# Designing a minibinder for a CDGSH iron-sulfur protein

The target is a CDGSH iron-sulfur domain-containing protein from Actinomycetes.

Target sequence: MSADEDVRTTVCPDGPMLVRGASSWPDDNGELHPVRRPVVAVCRCERSQLAPWCDGTHKALPRGWDTEGKGRPVKK

Starting binder: SLKFNKMKKKLKKAIKKVAKKAIKKASKETVKIIEEGLQEGIDYIDSIDEKKYYEEENILIVLDAIYMMEYKAGVDIDINEALKALQ

Folding the sequences together gives this model.
Amino acid sequence: MSADEDVRTTVCPDGPMLVRGASSWPDDNGELHPVRRPVVAVCRCERSQLAPWCDGTHKALPRGWDTEGKGRPVKK
Amino acid sequence: SLKFNKMKKKLKKAIKKVAKKAIKKASKETVKIIEEGLQEGIDYIDSIDEKKYYEEENILIVLDAIYMMEYKAGVDIDINEALKALQ
Repeated sequence: MSADEDVRTTVCPDGPMLVRGASSWPDDNGELHPVRRPVVAVCRCERSQLAPWCDGTHKALPRGWDTEGKGRPVKK
Repeated sequence: SLKFNKMKKKLKKAIKKVAKKAIKKASKETVKIIEEGLQEGIDYIDSIDEKKYYEEENILIVLDAIYMMEYKAGVDIDINEALKALQ
């Protein structure tokens, strides 16, 4: 078994995926990028200028962009 | 090193600034959770291994900490003050 079996992921509504415990992460072209921190935020919006990492661009997108309006909790 | 420790203080200051702004708009119960998330972000920054640290990753480190705070407290945090502080 590889070390990646201990990787934990948390999907942030309308935001990135937080990845804990990874040693590397592939970009959209399959090229592996090193993970040098205990947690990295992986882009899910496909618009980051620092892919595969989240650069905050998702904040400019409309609410619910990740699930056709179902991405964020309504209670606030 | 002194340079690395100075940089960590800068990163912590950035996330404290955005947390303070978020607290102004939050309910009393939400403030407590944001403060817990802020401490988690501070601990995360303190956990960065200097041997693996690249200054170019400063923006990513700050954003990581902010997203942890957001997820924990269920709030949307304005990142602009933190991005500005790192520029």

Every structure here, and every rise or fall in affinity, is computed rather than measured.

## 1. D64→I and I77→Y

Problem: What happens when the binder takes D64→I in helix 3 and I77→Y in the following loop?

Solution: Predicted affinity falls sharply. D64 forms a salt bridge with target R37 and a hydrogen bond to the backbone of target A41. Isoleucine lies against target V39, V40 and A41 but can make neither bond, which probably explains the loss. Position 77 keeps its backbone hydrogen bond to target K59. The starting design remains the reference.

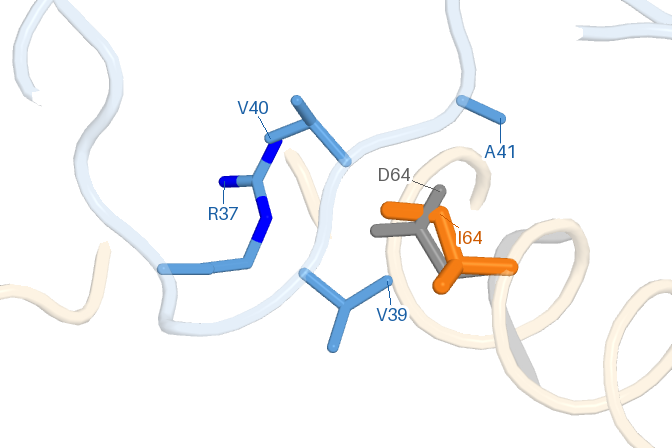
D64→I beside target R37, V39, V40 and A41, with the old side chain gray, the new one orange and target residues blue. Dashes in these pictures mark polar contacts in a single prediction; a bond that most other predictions lack is treated as absent in the text.

## 2. I59→S and V75→I

Problem: How does the binder fare with I59→S in helix 3 and V75→I in a loop?

Solution: Predicted affinity rises, and this variant becomes the reference. Binder I59 only grazes target L50, and neither S59 nor either residue at 75 holds a steady target contact. Elsewhere, binder I79 gains contact with target G56, while I48 leaves target R37 and Y67 loses its hydrogen bond to G56. These shifts do not clearly explain the gain.

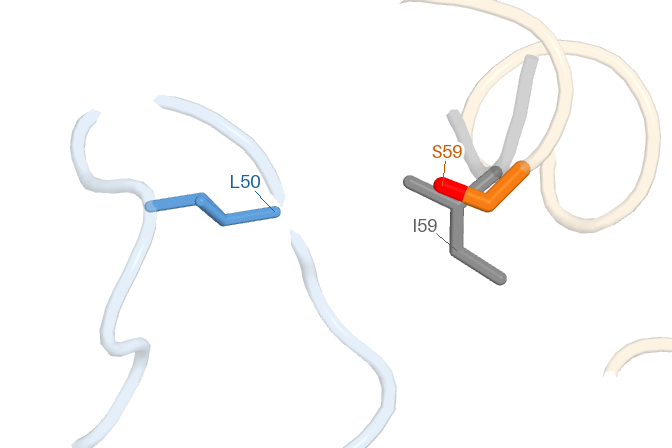
I59→S near target L50.

## 3. K25→A and L63→H

Problem: What follows from K25→A in helix 1 and L63→H in helix 3?

Solution: Predicted affinity drops steeply, and no reliable binding pose emerges. K25 has no steady target contact, whereas L63 rests against target D55. A polar ring may fit there poorly, though an effect of A25 cannot be excluded.

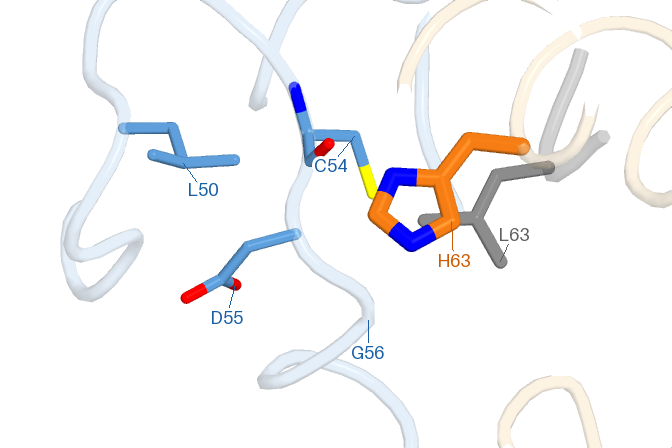
L63→H with target L50, C54, D55 and G56.

## 4. Y54→K and Y67→W

Problem: What do Y54→K in a loop and Y67→W in helix 3 do together?

Solution: They raise predicted affinity, and both join the reference. Position 54 touches target R36 before and after. W67 keeps tyrosine's contacts with target P16, L18, C54 and H58, giving up A41 but reaching G56 and K59. Binder L60 also gains target L50 and Y71 gains target P13, while I79 loosens. The broader indole ring plausibly covers this patch better, although its effect is not separated from that of K54.

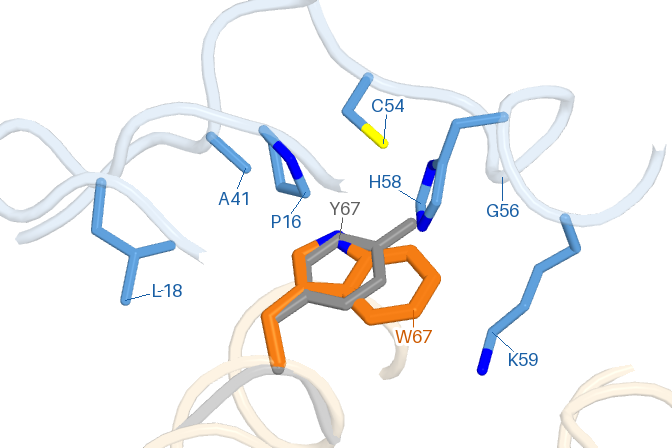
Y67→W among target P16, L18, A41, C54, G56, H58 and K59.

## 5. Y44→F and L63→F

Problem: What if phenylalanine enters both helix 2 and helix 3, through Y44→F and L63→F?

Solution: The result is a large fall in predicted affinity. Y44 hydrogen-bonds to target R37 and the backbone of target V39. Lacking the hydroxyl, F44 merely lies against R37, P38 and V39, while F63 still touches target D55. The lost bonds are a likely cost, and binder W67 also slips off target L18.

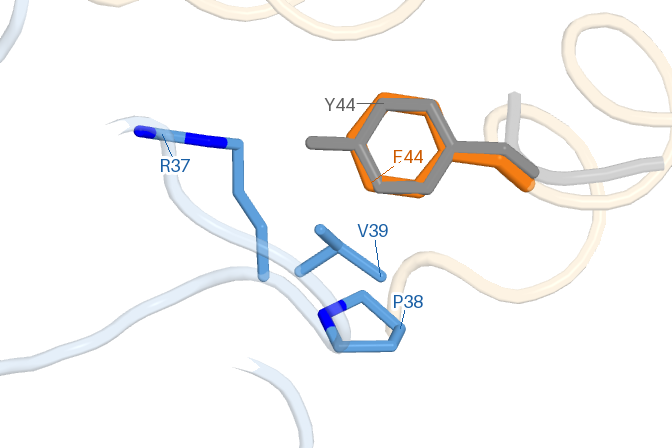
Y44→F beside target R37, P38 and V39.

## 6. I61→K and Y71→F

Problem: How does helix 3 respond to I61→K and Y71→F?

Solution: Predicted affinity falls far, leaving no dependable pose. In the reference, I61 leans on target R37, and Y71 covers target T10, C12 and P13. Lysine could be repelled by the arginine, and phenylalanine removes a hydroxyl, but neither can be blamed alone.

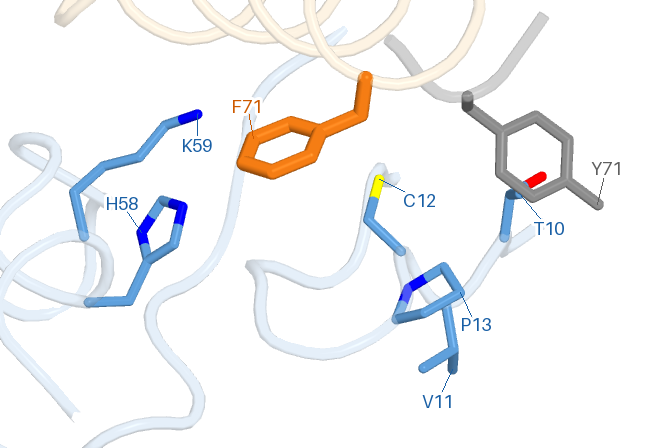
Y71→F, laid onto the reference pose, with target T10, V11, C12, P13, H58 and K59.

## 7. E57→K and I77→V

Problem: What comes of E57→K in helix 3 with I77→V in a loop?

Solution: Predicted affinity falls. E57 forms salt bridges with target R36 and R37, whereas K57 touches target L50 instead. V77 retains the backbone bond to target K59, so the lost charge pairing is the likelier cause.

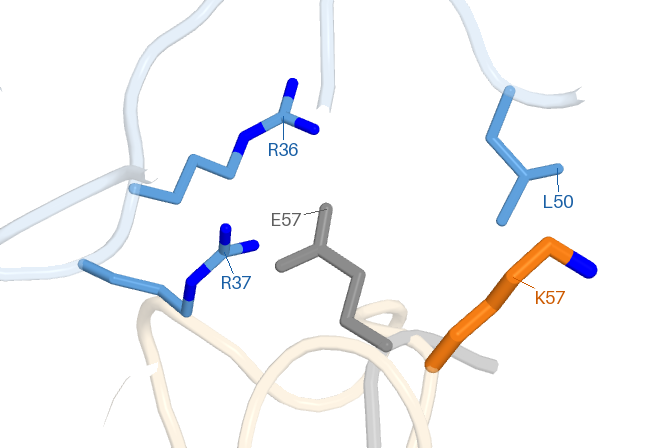
E57→K with target R36, R37 and L50.

## 8. E55→Y and E57→D

Problem: What is the effect of E55→Y and E57→D, both in helix 3?

Solution: This variant has lower predicted affinity. Binder position 55 makes no steady target contact either way. D57 keeps the negative charge but only brushes target R37, and the salt bridges disappear, suggesting that reach matters too.

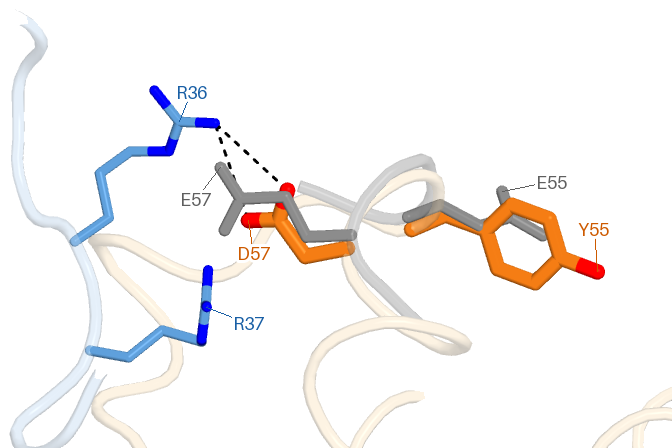
E57→D and E55→Y with target R36 and R37.

## 9. E57→D and L60→E

Problem: What changes when E57→D is paired with L60→E in the same helix?

Solution: Predicted affinity declines. Here D57 pairs with target R36 and E60 with target R37, sharing the work of E57. Position 60 still touches target L50 but loses leucine's contact with target W53. The rearranged salt bridges apparently cannot replace the original mix of charge and nonpolar packing.

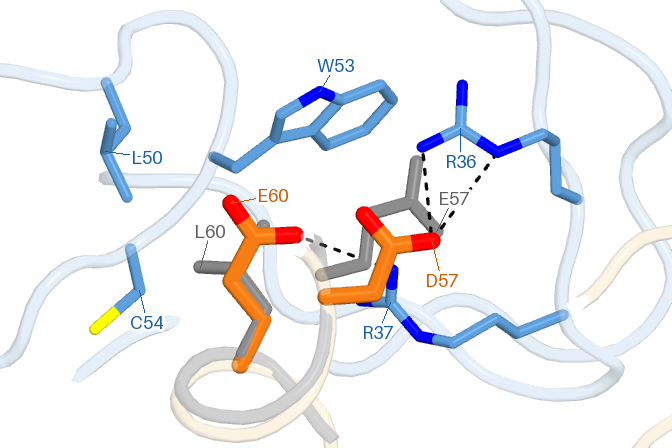
L60→E and E57→D with target R36, R37, L50, W53 and C54.

## 10. E57→I and E70→D

Problem: Where do E57→I and E70→D in helix 3 leave the design?

Solution: Far below the reference in predicted affinity. I57 has no steady target contact, while D70 preserves the salt bridge to target K59. Binder K54 also leaves target R36, and Y71 leaves target P13. Losing the glutamate that pairs with target R36 and R37 probably contributes most.

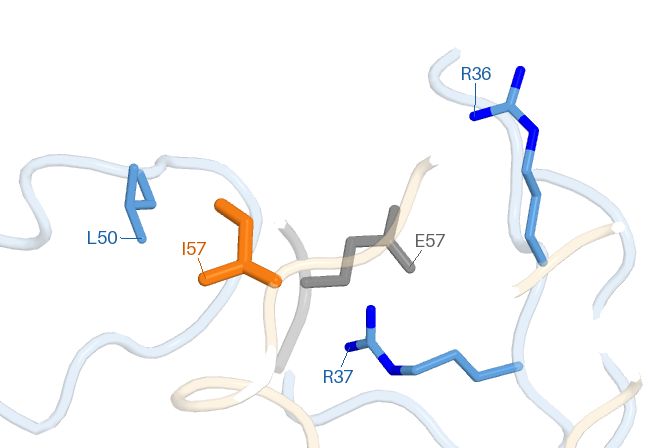
E57→I with target R36, R37 and L50.

## 11. L60→F and I61→Y

Problem: What do neighboring aromatic substitutions in helix 3, L60→F and I61→Y, bring?

Solution: A steep fall in predicted affinity. F60 keeps target L50 and W53 and adds R37, which Y61 touches just as I61 does. The contacts do not explain the fall, though the rings may crowd the arginine.

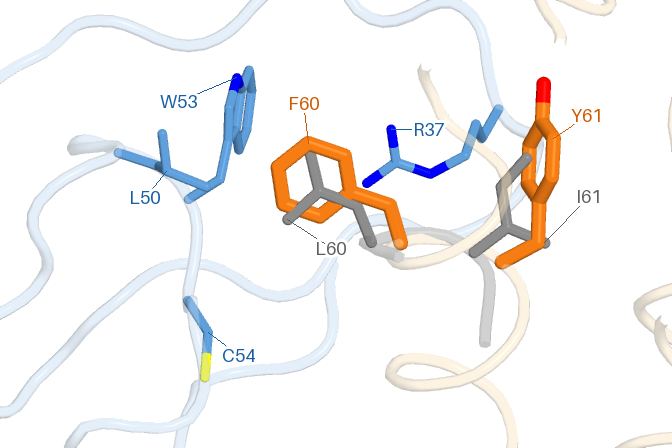
L60→F and I61→Y with target R37, L50, W53 and C54.

## 12. I61→L and I79→F

Problem: How do I61→L in helix 3 and I79→F in helix 4 turn out?

Solution: Predicted affinity falls heavily, and the pose becomes uncertain. I61 rests on target R37, while I79 only skims target G56 and K59. Both replacements are nonpolar, so side-chain shape or the binder's own packing may be responsible.

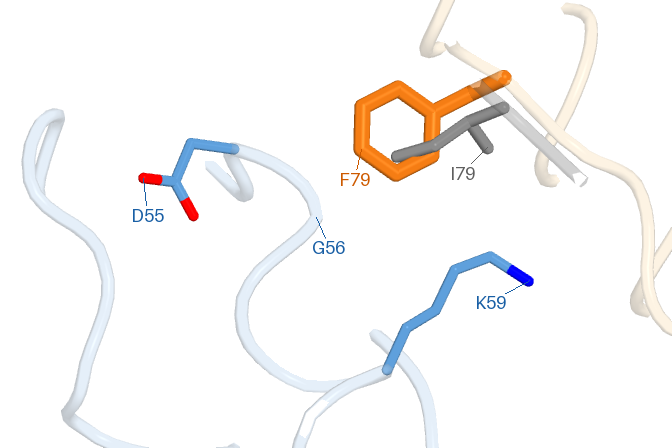
I79→F near target D55, G56 and K59.

## 13. E40→H and I79→V

Problem: What results from E40→H in helix 2 with I79→V in helix 4?

Solution: Predicted affinity drops sharply. H40 loses the glutamate's salt bridge to target R20, while position 79 stays marginal beside target K59. Binder Y44 also loses its bond to target R37, L60 leaves target L50, and W67 leaves target L18. E40 may help seat the wider interface.

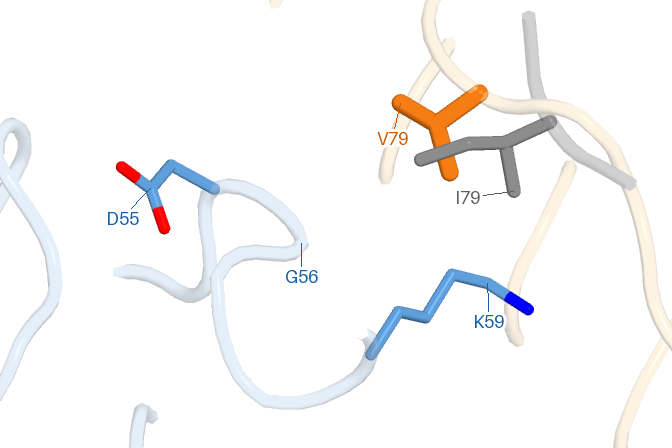
I79→V near target D55, G56 and K59.

## 14. S47→F and D64→S

Problem: What happens with S47→F in helix 2 and D64→S in helix 3?

Solution: Predicted affinity goes down. Position 47 hardly reaches target P38 in either form. S64 gives up the salt bridge to target R37 and only grazes target V39, V40 and A41. As with D64→I, the missing charge is the probable cost.

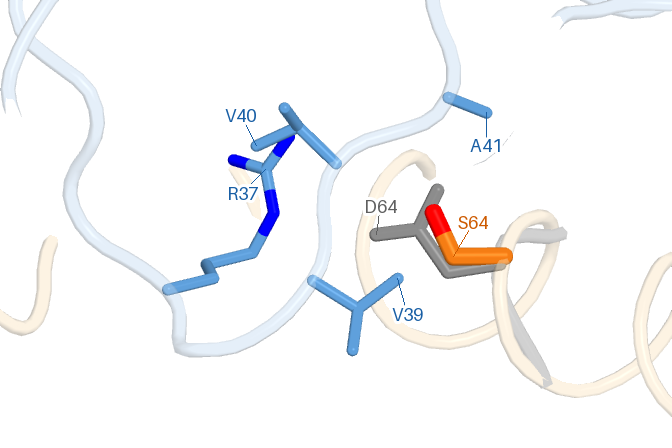
D64→S beside target R37, V39, V40 and A41.

## 15. I48→V and L60→F

Problem: How does L60→F fare alongside the loop substitution I48→V?

Solution: Predicted affinity falls, though less than with I61→Y as the partner. Position 48 remains at the fringe of target P38, and F60 again adds target R37 to L50 and W53. No lost contact explains the decline, but the ring may suit this space less well than leucine.

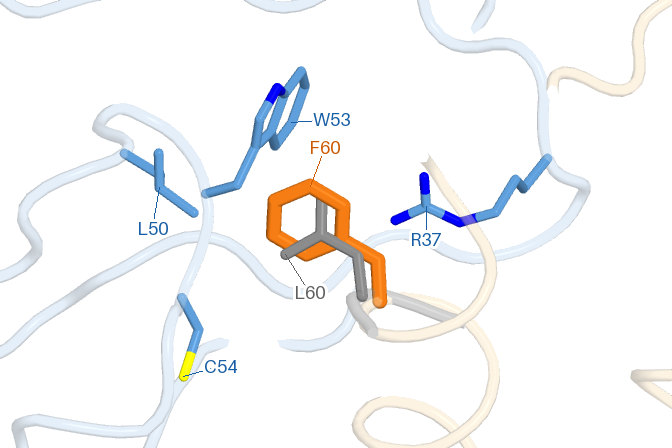
L60→F with target R37, L50, W53 and C54.

## 16. Y44→Q and K52→R

Problem: What is the outcome of Y44→Q in helix 2 and K52→R in a loop?

Solution: Predicted affinity falls a long way. Q44 keeps the hydrogen bond to the backbone of target V39 but loses the one to target R37, and binder W67 leaves target L18. Position 52 touches target R36 either way. Phenylalanine at 44 also forfeits the R37 bond, suggesting that tyrosine's reach and hydroxyl matter together.

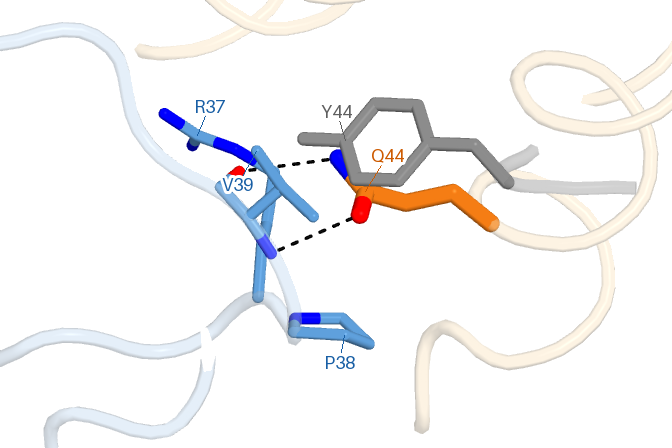
Y44→Q beside target R37, P38 and V39.

## What this target wants

The best design is variant 4, carrying I59→S, V75→I, Y54→K and Y67→W. Its predicted affinity is far above that of the start, and its interface is modelled with confidence.

Final binder: SLKFNKMKKKLKKAIKKVAKKAIKKASKETVKIIEEGLQEGIDYIDSIDEKKYKEEENSLIVLDAIWMMEYKAGIDIDINEALKALQ

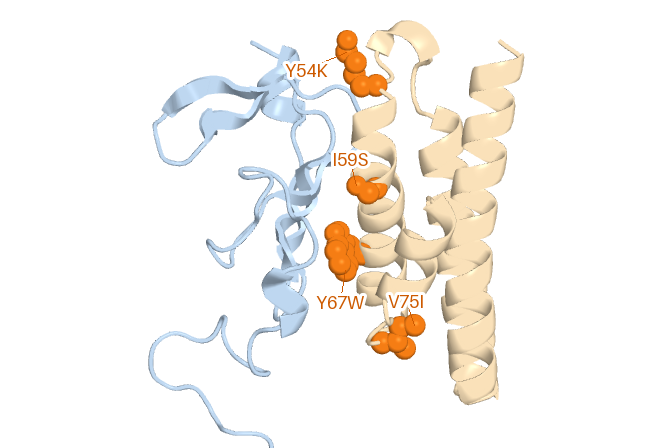
The final complex, with the target pale blue, the binder pale orange and the side chains that differ from the start as orange spheres.

The predictions favor acidic binder residues facing the target's basic ones: E57 at R36 and R37, D64 at R37, E40 at R20, and E70 and D76 at K59. They also favor tyrosine at 44, hydrogen-bonded to target R37 and the V39 backbone.

For packing, they favor binder W67 over the target patch around P16, L18 and H58, with Y71 on T10, C12 and P13. Aliphatic side chains complete the surface: binder L60 on target L50 and W53, I61 on R37, and L63 on D55.

They disfavor removing the acids at 40, 57 and 64, shortening E57, replacing Y44 or I61, and putting rings at 60 or 63. Because the substitutions come in pairs, each preference is an inference, firmest where different variants agree.